# Mutating a minibinder against a response regulator receiver protein

Our target is a response regulator receiver protein from Cyanobacteriota.

Here is its sequence: MAIVLIVDDSPTARQMAAEQLKLQGYTTIEARDGKEGIERVQSLIPDIVITDIVMPNMNGYEFCRWIKTNESTKDVPTIMCSTKDQDFDKYWGLKQGADAYLIKPYSPAELIMTVRKLLSGVAS

And here is the 67-residue minibinder we start from: SEKERIERQLDRIEDVVENYPDEIDRDDLKTILRMLMKEAKIAKENGFKKNLKKAKRLIKMVEKLLQ

Predicted structure:
Amino acid sequence: MAIVLIVDDSPTARQMAAEQLKLQGYTTIEARDGKEGIERVQSLIPDIVITDIVMPNMNGYEFCRWIKTNESTKDVPTIMCSTKDQDFDKYWGLKQGADAYLIKPYSPAELIMTVRKLLSGVAS
Amino acid sequence: SEKERIERQLDRIEDVVENYPDEIDRDDLKTILRMLMKEAKIAKENGFKKNLKKAKRLIKMVEKLLQ
Repeated sequence: MAIVLIVDDSPTARQMAAEQLKLQGYTTIEARDGKEGIERVQSLIPDIVITDIVMPNMNGYEFCRWIKTNESTKDVPTIMCSTKDQDFDKYWGLKQGADAYLIKPYSPAELIMTVRKLLSGVAS
Repeated sequence: SEKERIERQLDRIEDVVENYPDEIDRDDLKTILRMLMKEAKIAKENGFKKNLKKAKRLIKMVEKLLQ
């Protein structure tokens, strides 16, 4: 059973994502910012990360870069979620190593499909 | 609106170029330059004077970094 880490400073956004993922049979772990996200990953490496970009203390770009630069975590698929819909924001997120970029608001179906796609392609 | 879209994109590019210069490689600079030129063209065609001025300033900055 796959473990999904959800990093978002909005309690409502975290709860909505966690609920949808749990309905699909995933186990979820939550964090409020990138620094707390690091603590969660160091305690238990998840199968996939979903992170917001704009967060206090450590933003999603910094967190994604940390994941992708650490040997033990660099292969963990990472989805960035953001209201930032500009071409540059997507370019920059993918440059930091994100495996997918979802623009808020996204449907539950979009979230689940993206998670399934990345988990099915773990070797790639 | 298109004016607001351009403004947001220019603000984001400016933030990254000014605050994270060590994270930008030469290919990033070329990509950013192409994005800036596209926005400058749209701003000029639509008479968005503030956006055009900012895009031109950022173009000069990026071109200097590419030297």

Every structure and binding effect we discuss is a computed prediction, not a measurement.

## Round 1: Valine in place of Ile24

We begin in a binder loop, with valine in place of Ile24, which rests against the target's Trp92. When this mutation enters the parent sequence, our best design so far, predicted binding is essentially unchanged.

Valine still reaches Trp92, so the lost carbon seems dispensable. A salt bridge also appears between binder Lys38 and target Asp87, without evident benefit. We keep isoleucine.

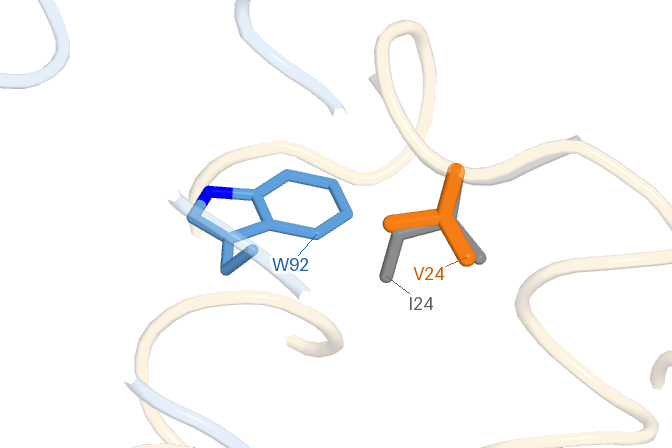
Valine (orange) in place of Ile24 (gray), beside the target's Trp92 (blue). Throughout, dashed lines are the polar contacts of just the one model drawn; only those that persist from model to model count as bonds in the text.

## Round 2: Tyrosine in place of Asp28

On the binder's second helix, Asp28 lies against the target's Tyr91 and Lys95, with a hydrogen bond to the tyrosine and a salt bridge to the lysine. Tyrosine in its place renders the binder less potent in the prediction.

The variant cannot be placed reliably on the target. Plausibly, a bulky neutral ring is a poor substitute for a small carboxylate beside lysine. Aspartate stays.

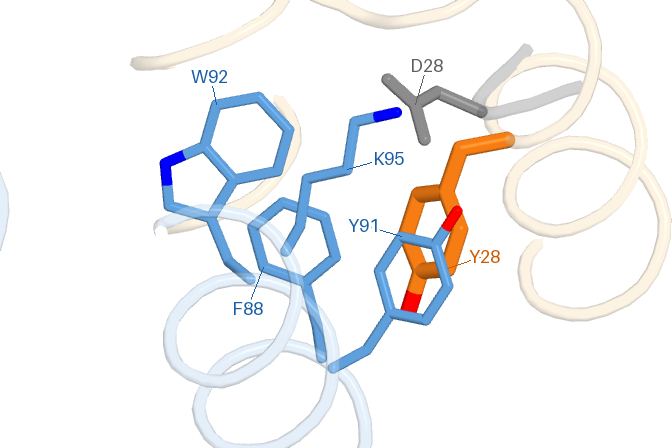
Tyrosine in place of Asp28, overlaid on the parent's pose, with target residues Phe88, Tyr91, Trp92 and Lys95.

## Round 3: Histidine in place of Arg12

Now look at the binder's first helix. Arg12 touches the target's Phe88 and forms a salt bridge with its Asp89, but also lies against its positively charged Lys84. Here we model histidine in place of Arg12, and it appears to enhance binding.

Histidine hydrogen-bonds to Asp89 and nestles among the target's Tyr61, Phe88 and Trp92. A compact, mostly neutral ring probably suits these aromatic neighbors and relieves the repulsion from Lys84, though we cannot separate the two effects. His12 joins the parent sequence.

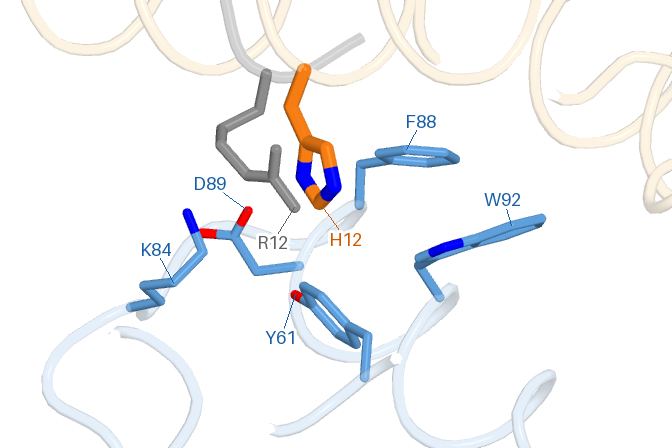
Histidine in place of Arg12, with target residues Tyr61, Lys84, Phe88, Asp89 and Trp92.

## Round 4: Serine in place of Asp28

We return to binder Asp28, the partner of the target's Tyr91 and Lys95. With serine in its place, the binder's predicted hold loosens sharply.

No dependable bound arrangement emerges. Serine can hydrogen-bond, but it is shorter and uncharged, so it presumably cannot serve both partners. We discard it.

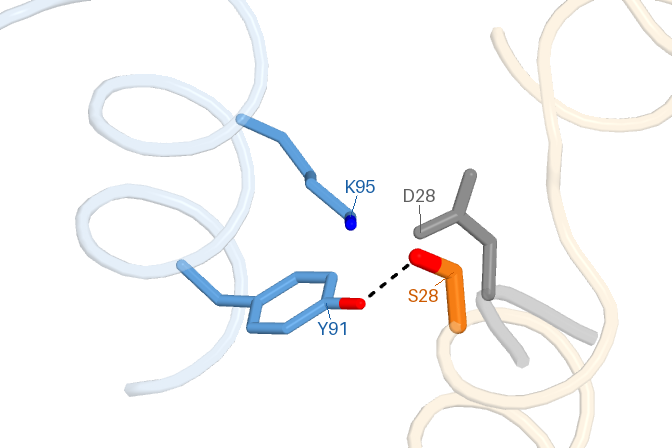
Serine in place of Asp28, with the target's Tyr91 and Lys95.

## Round 5: Asparagine in place of Gln9

Next comes asparagine in place of Gln9, a first-helix residue that leans on the target's Phe88 and hydrogen-bonds to the backbone of its Asp87 and Phe88. What this does to predicted binding, relative to the parent sequence, is reduce it.

Asparagine only grazes the target's Gln86 and Phe88. Being one carbon shorter, it may leave its polar amide in the interface without partners. Glutamine remains.

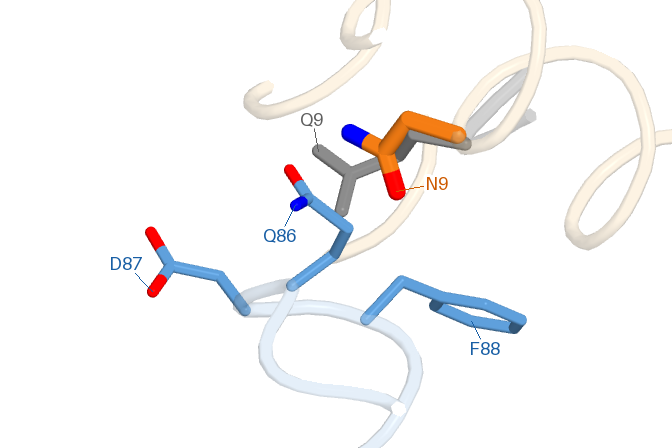
Asparagine in place of Gln9, with target residues Gln86, Asp87 and Phe88.

## Round 6: Threonine in place of Asp27

Asp27, on the binder's second helix, just brushes the target's Tyr91. When threonine is introduced in its place, computed binding is left much as it was.

Threonine makes the same glancing contact, which suggests that this negative charge contributes little. The parent sequence stands.

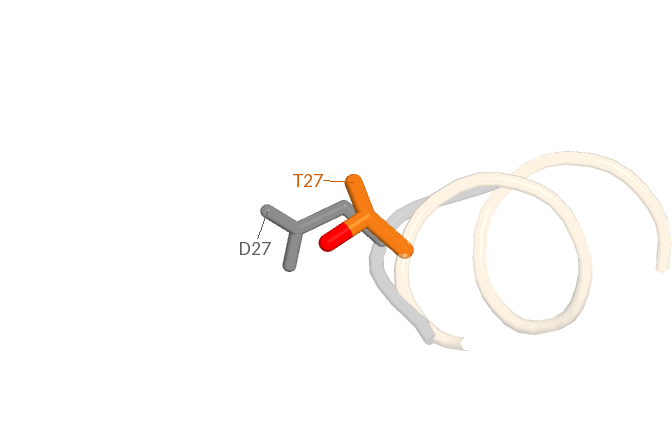
Threonine in place of the binder's Asp27.

## Round 7: Glutamate in place of Asp28

Consider glutamate in place of Asp28, the binder residue bonded to the target's Tyr91 and Lys95. This mutation is predicted to render the binder far less potent.

The modeled complex is too uncertain to read contacts from. But notice that glutamate keeps the charge and adds only a methylene group. Taken with tyrosine and serine, this suggests that the site needs a carboxylate at aspartate's particular reach. We retain Asp28.

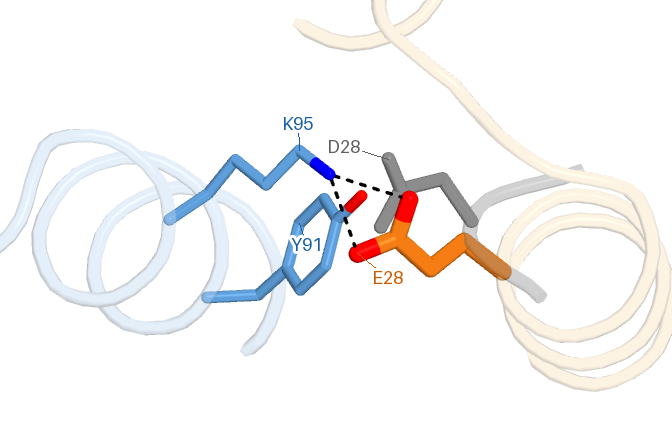
Glutamate in place of Asp28, with the target's Tyr91 and Lys95.

## Round 8: Arginine in place of Met35

Further along the binder's second helix, Met35 lies against the target's Asp87, Phe88 and Tyr91. We model arginine in its place, and it appears to impair binding severely.

We get no trustworthy placement. You might expect arginine to pair with Asp87, but trading a hydrophobic side chain for a charge beside the aromatic rings probably costs more than that pairing could repay. Methionine stays.

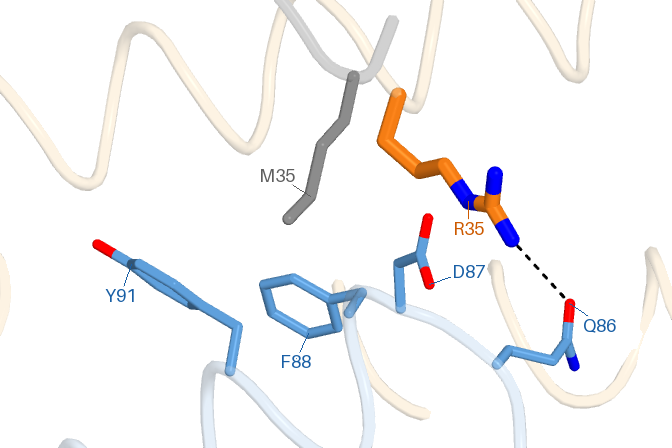
Arginine in place of Met35, with target residues Gln86, Asp87, Phe88 and Tyr91.

## Round 9: Valine in place of Gln9

Recall that binder Gln9 hydrogen-bonds to the target's backbone at Asp87 and Phe88. With valine in its place, the modeled hold on the target is about the same.

Valine gives up those bonds and sits against the target's Gln86. So lost hydrogen bonds alone cannot explain the asparagine result. Perhaps nonpolar packing compensates where a short amide cannot. We continue with glutamine.

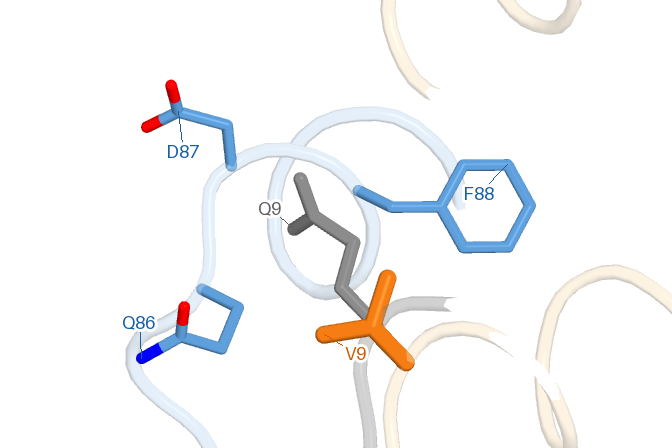
Valine in place of Gln9, with target residues Gln86, Asp87 and Phe88.

## Round 10: Leucine in place of Arg8

Next door, we have leucine in place of Arg8, which scarcely reaches the target's Gln86. What this variant does to predicted binding is essentially nothing.

Leucine settles against Gln86, but binder Arg5 stops packing there, binder Gln9 loses its bond to target Asp87, and binder His12 parts from target Tyr61. The gain and losses may cancel. We keep arginine.

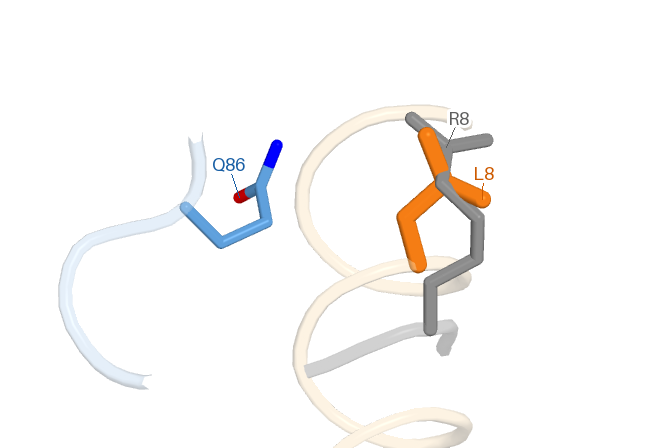
Leucine in place of Arg8, with the target's Gln86.

## Round 11: Glutamine in place of Glu23

In the binder's loop, Glu23 touches the target's Trp92 and forms a salt bridge with its Arg65. When glutamine is introduced in place of Glu23, predicted binding improves.

Glutamine still lies against both residues, and exchanges the salt bridge for a hydrogen bond to the target's Gln96. Exposed salt bridges are often worth little, while an amide can donate hydrogen bonds and sheds water more easily, which may explain the gain. We carry Gln23 forward.

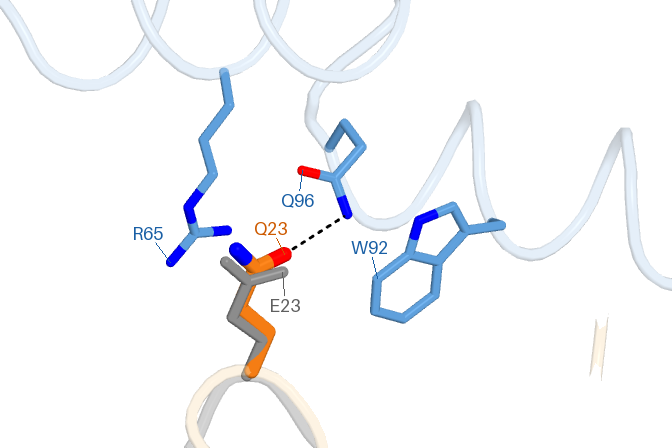
Glutamine in place of Glu23, with target residues Arg65, Trp92 and Gln96.

## Round 12: Glycine in place of Arg34

Arg34, on the binder's second helix, has no lasting contact with the target. Glycine in its place renders the binder less potent, by prediction.

Glycine makes no steady contact either, yet the interface shifts. Binder Arg8 and His12 pick up target Gln86 and Lys84, respectively, while binder Arg5 lets go of Gln86 and binder Gln9 loses its bond to target Asp87. Glycine tends to destabilize helices, so the effect may be indirect. Arginine remains.

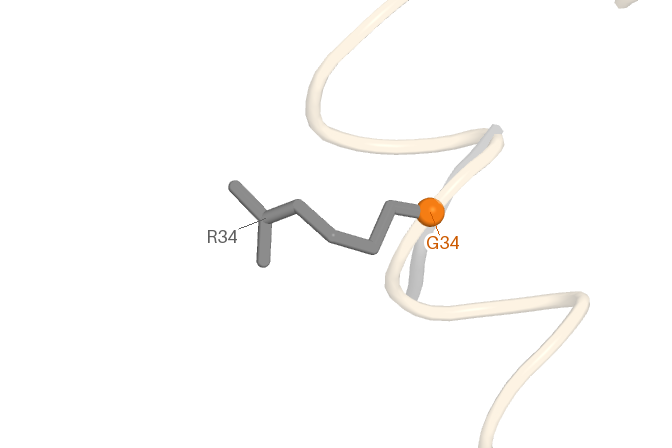
Glycine in place of the binder's Arg34.

## Round 13: Leucine in place of Ile24

Back in the binder's loop, Ile24 rests on the target's Trp92. This time we model leucine in its place, and it appears to strengthen binding.

Leucine keeps that contact, and the binder's Tyr20 now meets Trp92 too. Isoleucine and valine, which behave alike here, both branch next to the backbone. Leucine branches further out, which may let the loop fit better around the ring. Leu24 enters the parent sequence.

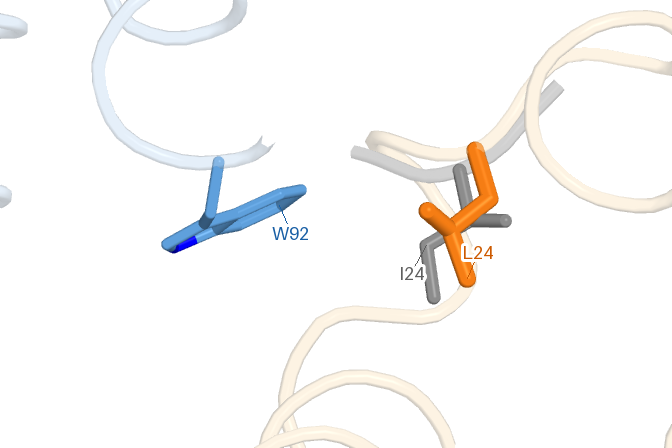
Leucine in place of Ile24, with the target's Trp92.

## Round 14: Tyrosine in place of Ile32

Ile32, on the binder's second helix, presses against the target's Phe88. With tyrosine in its place, the predicted grip loosens greatly.

The model finds no convincing way to seat this variant. A likely reason is that the larger ring, with its polar hydroxyl, does not fit the nonpolar space beside Phe88. We keep isoleucine.

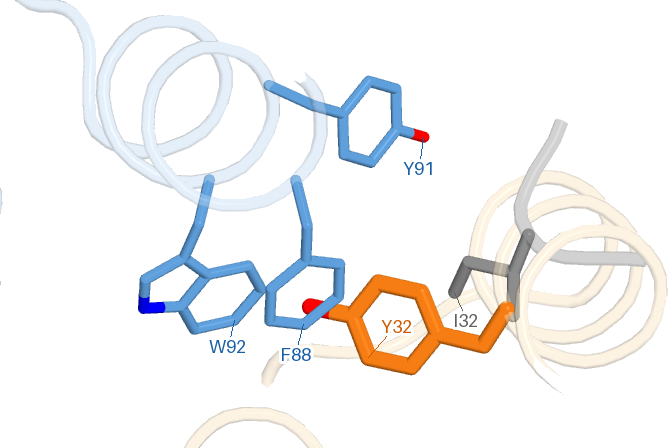
Tyrosine in place of Ile32, with target residues Phe88, Tyr91 and Trp92.

## Round 15: Leucine in place of Lys54

On the binder's third helix, we turn to leucine in place of Lys54, which has no regular partner on the target. Its effect on computed binding, relative to the parent sequence, is essentially nil.

Leucine finds no partner either, presumably because the position lies outside the interface. Lysine stays.

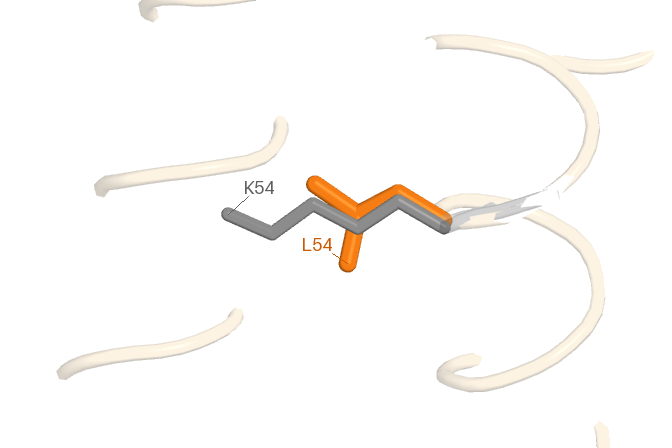
Leucine in place of the binder's Lys54.

## Round 16: Arginine in place of Lys64

Lys64, near the end of that binder helix, also makes no persistent target contact. When arginine takes its place, predicted binding is essentially unchanged.

Arginine preserves the charge and likewise does not engage the target, so there is probably little to alter. We do not carry it forward.

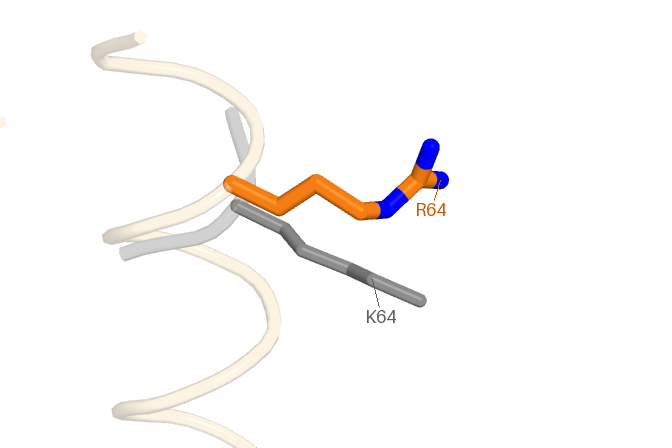
Arginine in place of the binder's Lys64.

## Round 17: Lysine in place of Asp27

Now for a charge reversal: lysine in place of Asp27, which skims the target's Tyr91. In the prediction, this renders the binder neither more nor less potent.

Lysine, too, only skims the ring. As with threonine, charge at this position seems to matter little. The parent sequence keeps aspartate.

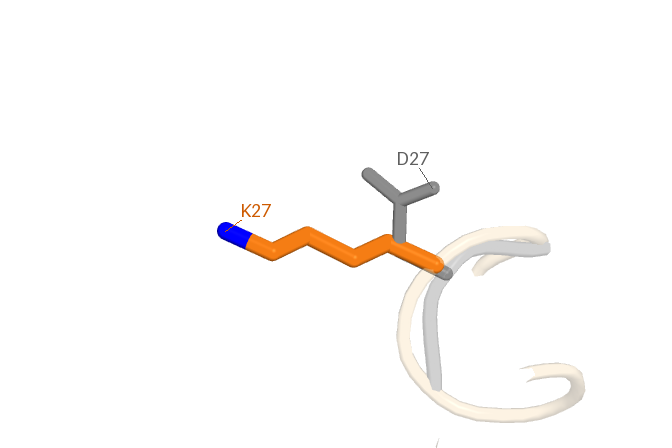
Lysine in place of the binder's Asp27.

## Round 18: Alanine in place of Val16

Val16, on the binder's first helix, touches both Phe88 and Trp92 of the target. We model alanine in its place, and it appears to weaken binding drastically.

Alanine reaches Phe88 but no longer Trp92. Binder Arg5 and Gln9 also lose their hydrogen bonds to target Gln86 and Asp87, and binder His12 leaves target Tyr61. Valine's methyl groups probably fill the space between the rings and steady the whole helix. We retain valine.

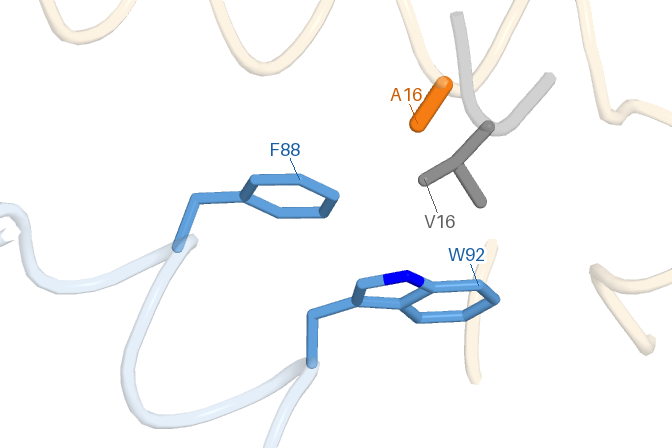
Alanine in place of Val16, with the target's Phe88 and Trp92.

## The resulting design and what the target wants

The best design overall carries histidine in place of Arg12, glutamine in place of Glu23 and leucine in place of Ile24. It is predicted to bind far better than the starting design, and its interface is modeled with confidence.

Here is its sequence: SEKERIERQLDHIEDVVENYPDQLDRDDLKTILRMLMKEAKIAKENGFKKNLKKAKRLIKMVEKLLQ

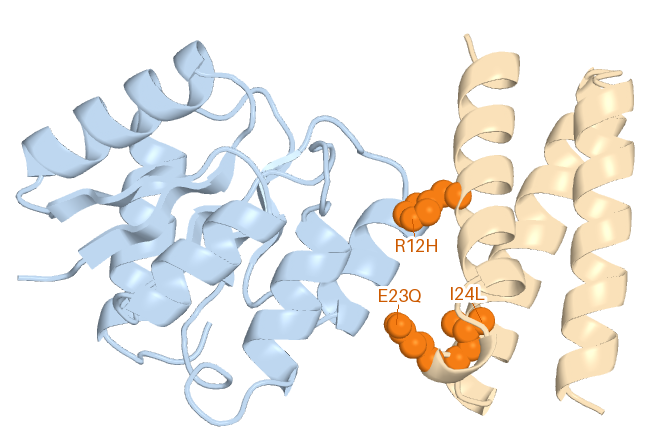
The whole final complex, with the target pale blue, the binder pale orange, and the binder's His12, Gln23 and Leu24 side chains as orange spheres.

So what do the predictions favor? First, closely fitted hydrophobic side chains around the target's Phe88, Tyr91 and Trp92. The binder's Ile13, Val16, Ile32 and Met35 gather on Phe88, its Val16, Tyr20 and Leu24 meet Trp92, and its Thr31 and Met35 cover Tyr91.

Second, they favor well-placed polar groups. Binder position 28 prefers aspartate over every replacement tried, facing target Tyr91 and Lys95, and binder Asp25 pairs with that lysine too. At binder positions 12 and 23, histidine and glutamine, hydrogen-bonded to target Asp89 and Gln96, outperform the original salt-bridging residues. Binder Arg5 bonds to target Gln86, and nearby position 9 accepts glutamine or valine.

Finally, the predictions argue against putting alanine at binder position 16, tyrosine at 32, arginine at 35, asparagine at 9 or glycine at 34. The mutations tried at positions 8, 27, 54 and 64 make little predicted difference, so those look like the places with room to vary.